The target was the Ubiquitin-like domain-containing protein from Actinomycetes.

Target sequence: MRRRNWLAIQVEVIAGADSPLWPRPGRLFAVARSHSFAEFGAAVDQALARWDLPKPAQFVLADGVRVEDTELTKMGELNQDDQFAYVFDGSWAHLCTVIERPFDPRKTRLGGVPELPTPYWGWGALPDQHGLRWPKDDGQKPGPRQPAQPYDDLPPLLPGWGGQ

Starting minibinder sequence: SLLDALMEVAEEHKDEDDDEIQEKLFRLAFEILGDDFSPGTIFVLVLIAYRRWAKENGIDADGSIESLYRVLKELLEE

Here is the predicted structure of the unmutated complex.
Amino acid sequence: MRRRNWLAIQVEVIAGADSPLWPRPGRLFAVARSHSFAEFGAAVDQALARWDLPKPAQFVLADGVRVEDTELTKMGELNQDDQFAYVFDGSWAHLCTVIERPFDPRKTRLGGVPELPTPYWGWGALPDQHGLRWPKDDGQKPGPRQPAQPYDDLPPLLPGWGGQ
Amino acid sequence: SLLDALMEVAEEHKDEDDDEIQEKLFRLAFEILGDDFSPGTIFVLVLIAYRRWAKENGIDADGSIESLYRVLKELLEE
């Protein structure tokens, strides 16, 4: 691994459902240049507690270009301060910003180099986005009691937070 | 590019009220992108352009998410 092959990307949830969000939850991701937009989107959805949801989701770059094949389009062309849109389920709008390039995931709470895009920092409480309460919730059974908040002001820095 | 076009319109209208500038940005974004893009996508793209234009001009854009959202809602209700 080489640290020059990595990006730090800030994702802010700026609007959902019927209103702007306040406070706006955010997460910071370690992303390799070789990671696809699809891999990044999956990591974002997992970090924002969107386990097993249907995924009509879109990435659109600031120049107005839609990322058509997210499985094949790599994130390596993004430069520091580049911004783009991620919209989940047609209404959950995210502002994504490359806040650092090159970036070294070893110098974060991750303590090493992850295989996939991985959150390493964050803030803000997550809104209820689909009524899913835990990973693989099919909506048919009463859920377990949830904590009042998943984490006070920090997301989990372990893989699978919010997604188990 | 869309970003360049939006920032050019903001600069052309920089002496107008913020909500008038923001309305023009949304109208241009809808014209260029059309109905193939969700309003949420257009919201984020206009936000990016407006904030970048504001930063280049030393304009405080701290309330821009709320104002842009309000302007967008009013346009969608027309």

All structures and outcomes described here were predicted by computation, and none was measured in an experiment.

Round 1 introduced Leu3Phe into helix 1 of the binder, where Leu3 rested against target Ala62. The predicted effect on binding was neutral, and the starting design remained the baseline. Phe3 met the same alanine, while binder Ile48 lost its contact with it. The larger ring found no new partner, which may explain why it added nothing.

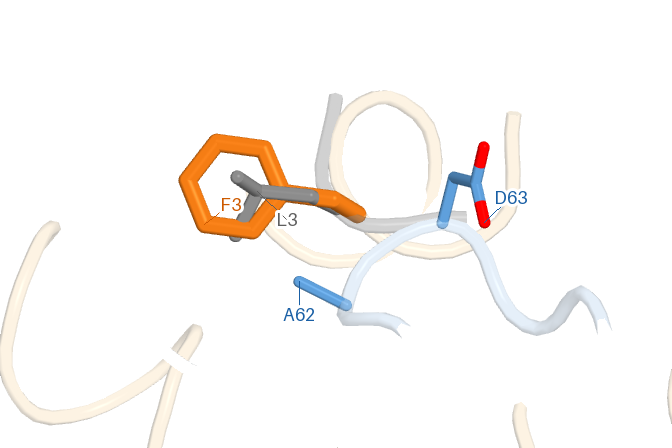
Leu3Phe is shown near target Ala62 and Asp63, with the old side chain in gray, the new one in orange and target residues in blue. Only one of the repeated predictions is pictured each time, with dashes for its possible hydrogen bonds; the text counts only contacts that most of the models share.

Round 2 tested Ile48Asn in helix 3, where the isoleucine lay against target Ala62, Gln83, Phe84 and Leu95. Put simply, the binder was predicted to stick far less tightly, and the edit was dropped. The variant could not be placed reliably on the target. A polar amide probably suited this largely hydrophobic patch poorly, since it would shed water without gaining equivalent hydrogen bonds.

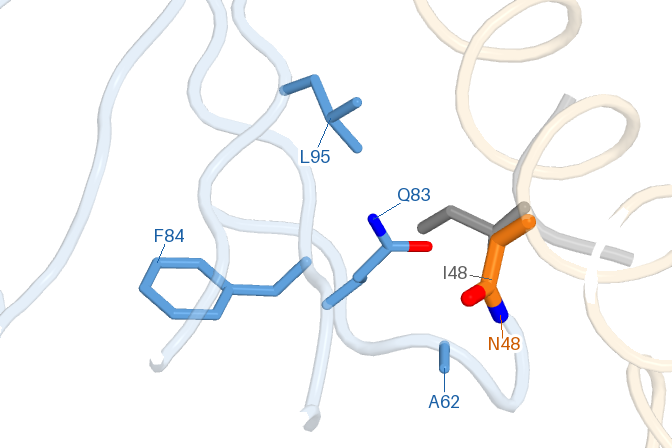
Ile48Asn is shown with target Ala62, Gln83, Phe84 and Leu95.

Round 3 combined Leu2Gln+Val44Ile. In helix 1, Leu2 contacted target Asp63 and Gly64 and shared a backbone hydrogen bond with Asp63; in helix 3, Val44 sat on target Ala85, His94 and Leu95. The pair was a loser for predicted binding by a wide margin and was discarded. Gln2 only grazed Asp63, while Ile44 additionally engaged target Ile14 and Ala93, and binder Ser1, Phe43 and Arg52 lost contacts. Either a loosened N-terminus or crowding at position 44 could have been responsible.

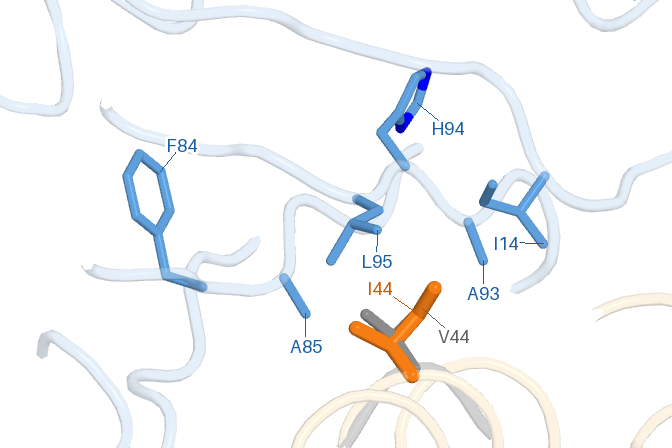
Val44Ile is shown among target Ile14, Phe84, Ala85, Ala93, His94 and Leu95.

Round 4 made Thr41Leu in helix 3, at a residue that touched target Val60. The edited binder was predicted to bind worse, so the baseline stood. Leu41 reached target Val87 as well as Val60, and binder Ile48 parted from target Ala62, although that loss had been harmless in round 1. The contacts did not clearly explain the result; the longer side chain may have fitted awkwardly against the target's strands.

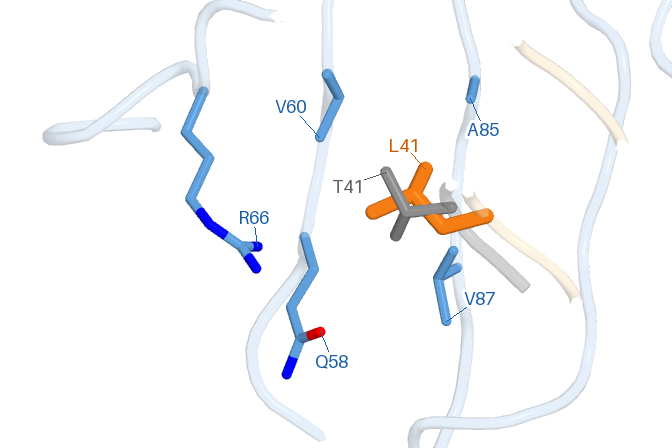
Thr41Leu is shown with target Gln58, Val60, Arg66, Ala85 and Val87.

Round 5 tested Thr41Val+Tyr69Phe. Thr41 touched target Val60, while Tyr69 in helix 4 lay along target Ala15, Asp18, Ser19 and Pro20 and hydrogen-bonded to the backbone of Asp18 and Ser19. With both edits, the complex was expected to be more stable, and this design became the baseline. Val41 contacted target Gln58, Val60 and Val87, and Phe69 kept the tyrosine's packing without its hydrogen bonds. Valine offers the shape of threonine without the hydroxyl, which plausibly suited the target valines, but the gain could not be assigned to either edit alone.

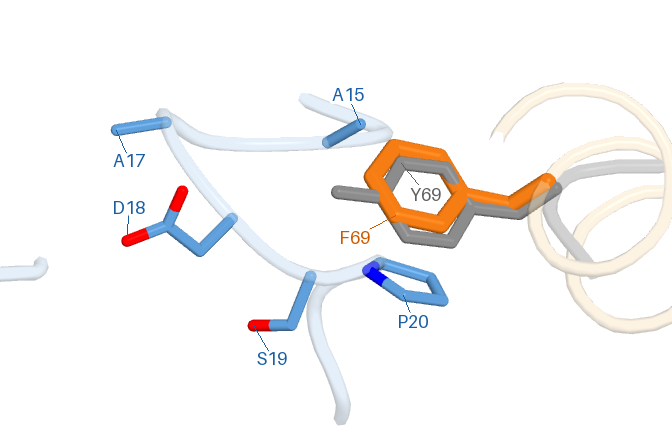
Tyr69Phe is shown beside target Ala15, Ala17, Asp18, Ser19 and Pro20.

Round 6 introduced Gly40Lys in helix 3, where the glycine made only faint contact with target Val87, Gly90 and Ala93. The variant was a stronger predicted hit than the baseline and replaced it. Lys40 packed against target Val87, Ser91 and Ala93 and formed hydrogen bonds to the backbone of Gly16, Ala17 and Ser91. Its hydrocarbon stem probably filled space that glycine had left empty, while bringing the amino group within reach of carbonyl oxygens in the target's loops.

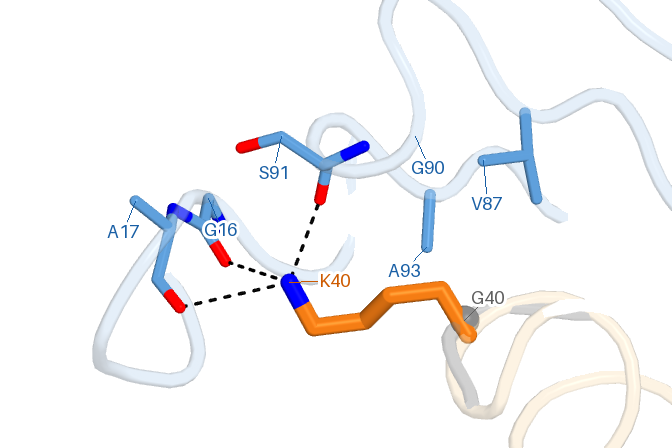
Gly40Lys is shown with target Gly16, Ala17, Val87, Gly90, Ser91 and Ala93.

Round 7 combined Leu47Ile+Phe69Val. Leu47 in helix 3 brushed target Ile14 and Leu95, and Phe69 covered target Ala15 and the loop from Asp18 to Pro20. The computed effect on binding was strongly negative, and neither edit was kept. Ile47 remained as peripheral as the leucine, whereas Val69 had no consistent contact with the target. Contacts also shifted at binder Lys40 and Val44 and weakened at the N-terminus. Valine was probably too short to stand in for the ring, though it was not tested alone.

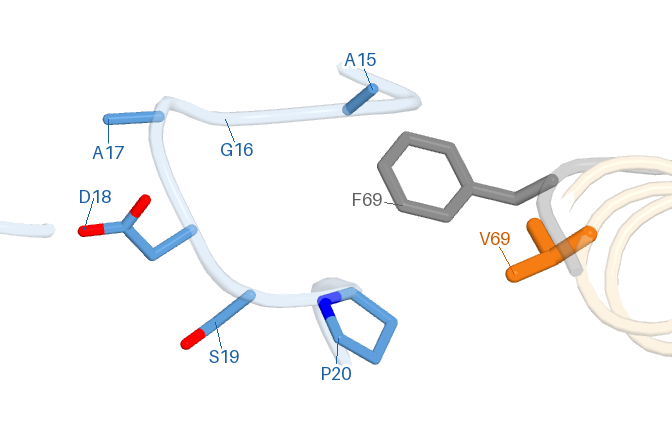
Phe69Val is shown beside the target stretch from Ala15 to Pro20.

Round 8 made Leu33Gln in helix 2, where the leucine only just reached target Gly64. In short, the modelled binder stuck about as tightly as before, and the baseline was retained. Gln33 was equally marginal, with small contact changes at binder Leu2, Phe37 and Lys40. A position at the rim of the interface apparently accepted a polar side chain as readily as a nonpolar one.

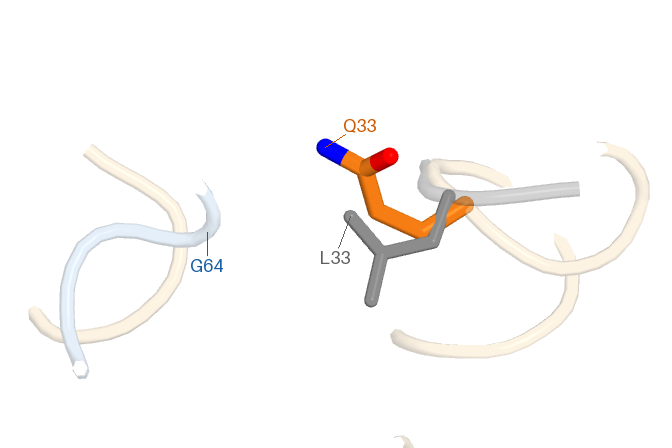
Leu33Gln is shown next to target Gly64.

Round 9 tested Ser38Lys+Val44Glu. Ser38, in the loop before helix 3, lightly touched target Val87, and Val44 rested on target Ala85 and Leu95. The pair ranked as a heavy loser for predicted binding and was rejected. No dependable arrangement of the complex emerged. Burying a carboxylate against nonpolar strand residues was the likeliest cause, although a contribution from Lys38 could not be excluded.

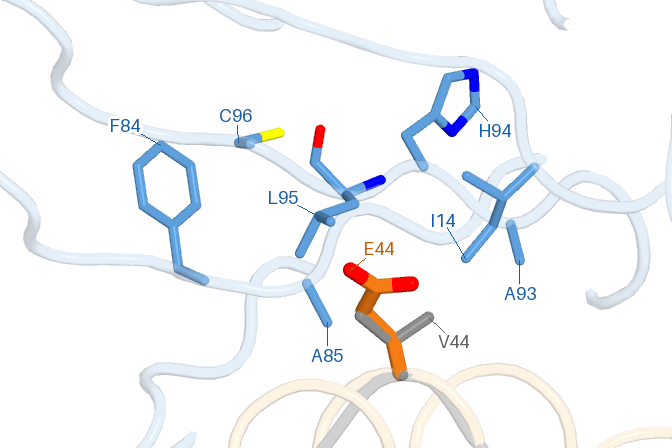
Val44Glu is shown overlaid on the baseline's pose, with target Ile14, Phe84, Ala85 and Ala93 to Cys96.

Round 10 introduced Glu66Arg in helix 4, where the glutamate contacted target Pro20 and formed a salt bridge with target Arg24. The prediction marked this variant as a worse binder, and Glu66 stayed. Arg66 made no salt bridge and merely skimmed Pro20. Reversing the charge presumably removed an attraction and placed a positive group near the target's own arginine.

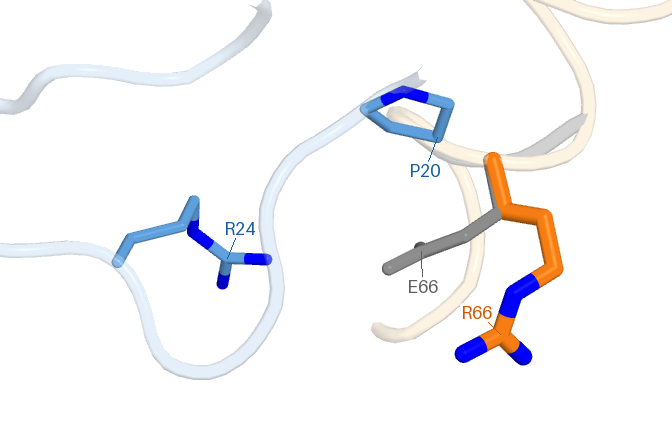
Glu66Arg is shown with target Pro20 and Arg24.

Round 11 combined Phe43Met+Leu47Met in helix 3. Phe43 leaned on target Ile14, while Leu47 had only glancing contact with target Ile14 and Leu95. With these edits, the complex was expected to be less stable, and the baseline was unchanged. Met47 engaged Ile14 and Leu95 more fully, but Met43 hardly reached the target. Binder Arg52 gained a hydrogen bond to target Gln83, and binder Glu66 lost its salt bridge. Losing the rigid ring and the charge pair may have outweighed the gains.

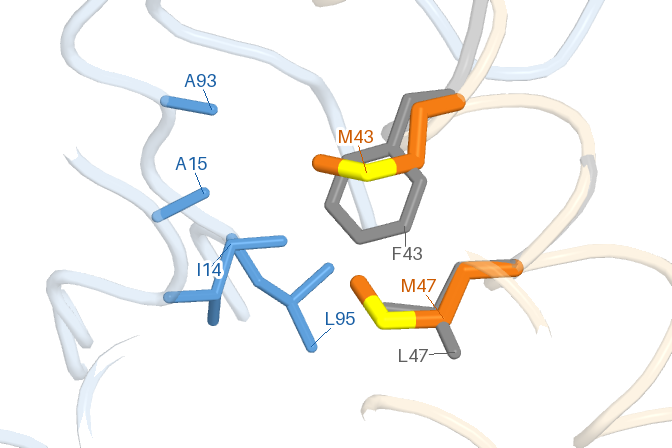
Phe43Met+Leu47Met is shown with target Ile14, Ala15, Ala93 and Leu95.

Round 12 made Asp36Ile in the loop after helix 2, where the binder's backbone hydrogen-bonded to target Arg66. The variant was predicted to be a hit comparable to the baseline and was not adopted. Ile36 kept the bond, as might be expected of a main-chain interaction. Some N-terminal contacts with target Asp63 were lost, among other shifts, without evident cost.

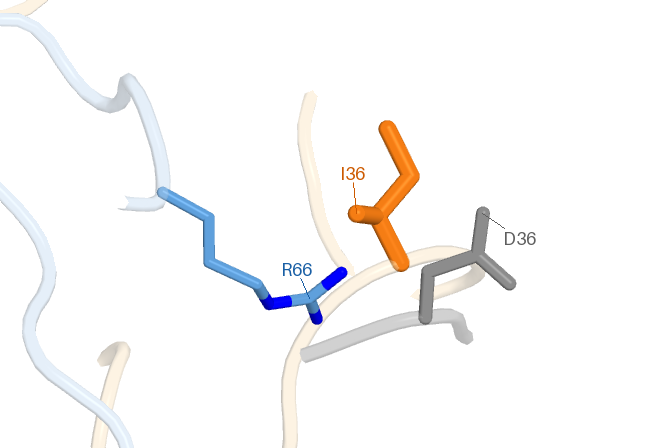
Asp36Ile is shown next to target Arg66.

Round 13 tested Phe37Val in the same loop, where the ring lay against target Val60 and Arg66. The modelled effect on binding was neutral, so Phe37 was retained. Val37 touched only Arg66, and the backbone of binder Asp36 switched its hydrogen bond to target Gln58. Binder Leu3 gained a backbone bond to target Ala62, and binder Leu33 settled against target Gly64. These adjustments may have compensated for the smaller side chain.

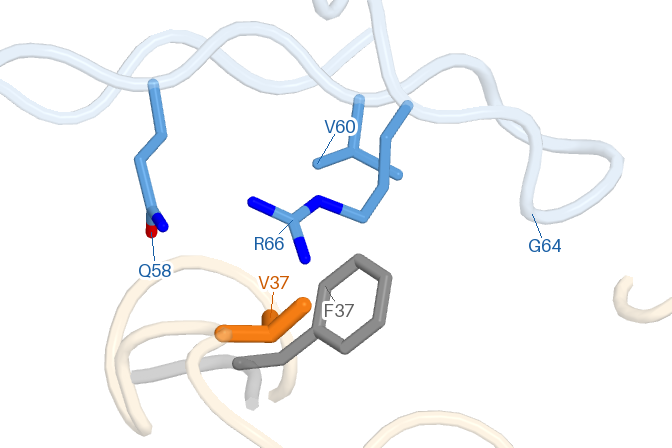
Phe37Val is shown with target Gln58, Val60, Gly64 and Arg66.

Round 14 introduced Asp36Ser, again at the loop residue whose backbone bonded to target Arg66. In plain terms, the binder was predicted to hold the target much as before, and the baseline stood. Ser36 preserved the bond, and no other contact changed. Together with round 12, this suggested that the side chain here mattered little.

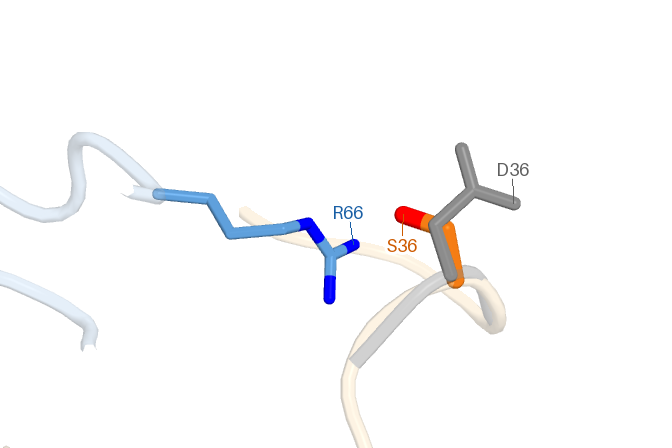
Asp36Ser is shown next to target Arg66.

Round 15 combined Ile48Thr+Glu66Asn. Ile48 occupied the patch formed by target Ala62, Gln83, Phe84 and Leu95, and Glu66 touched target Pro20 and paired with Arg24. The combination lost by a large margin in predicted binding and was set aside. Thr48 retained only Gln83, and Asn66 scarcely touched Pro20 and Arg24. Hydrophobic packing and the salt bridge thus disappeared together, and rounds 2 and 10 suggested that both losses could have contributed.

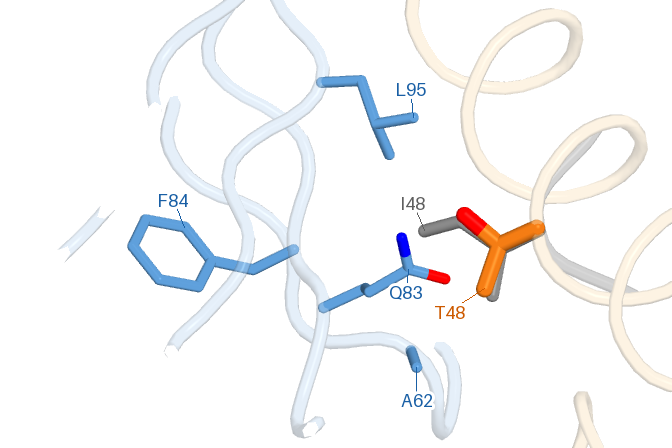
Ile48Thr is shown with target Ala62, Gln83, Phe84 and Leu95.

Round 16 tested Val41Met+Ile48Leu in helix 3. Val41 sat on target Val60 and Val87, and Ile48 on target Ala62, Gln83, Phe84 and Leu95. The edited binder was computed to bind far worse and was not kept. Met41 extended to target Gln58 and Arg66, Leu48 lost Phe84, and the binder's N-terminus gave up contacts with target Asp63 and Gly64. A long side chain at position 41, as in round 4, or altered branching at position 48 may have disturbed the seating of the helix.

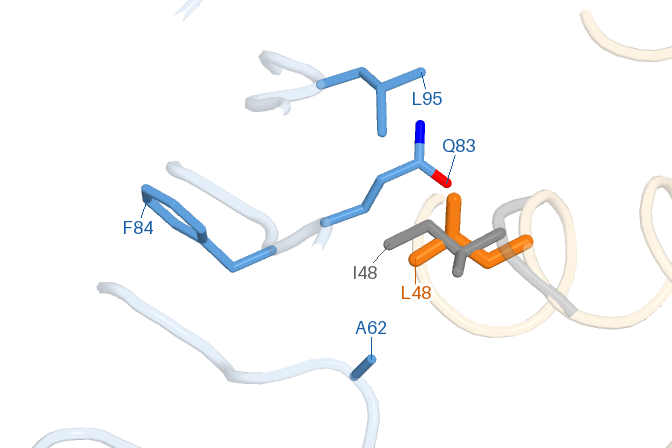
Ile48Leu is shown with target Ala62, Gln83, Phe84 and Leu95.

The best design overall was the baseline set in round 6, carrying Gly40Lys+Thr41Val+Tyr69Phe. It was predicted to bind far better than the starting design, and its interface was modelled with confidence.

Final sequence: SLLDALMEVAEEHKDEDDDEIQEKLFRLAFEILGDDFSPKVIFVLVLIAYRRWAKENGIDADGSIESLFRVLKELLEE

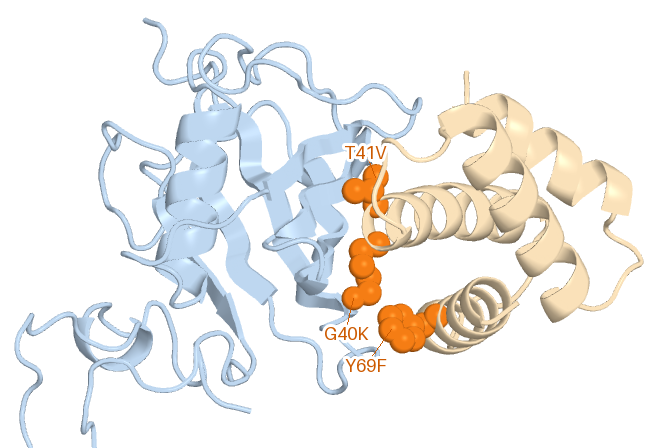
The whole final complex is shown with the target in pale blue, the binder in pale orange and the side chains that differ from the start as orange spheres.

Taken together, the predictions favored a binder that laid compact, beta-branched hydrophobic residues from helix 3 across the target's strands: Val41 on target Val60 and Val87, Val44 on target Ala85 and Leu95, and Ile48 on the patch around target Phe84. They also favored lysine at position 40, long enough to hydrogen-bond to the backbone of the target's loops. Around this core, they preferred aromatic rings at position 43, against target Ile14, and position 69, along target Ala15 and Asp18 to Pro20, with an acidic residue at position 66 facing target Arg24.

The predictions disfavored asparagine at binder position 48, leucine at 41 and charge reversal at 66. Evidence from paired edits alone also argued against extra bulk or charge at 44, other replacements of Ile48, glutamine at 2 and removal of either ring. Binder positions 3, 33, 36 and 37 tolerated the edits tried but offered no predicted gain.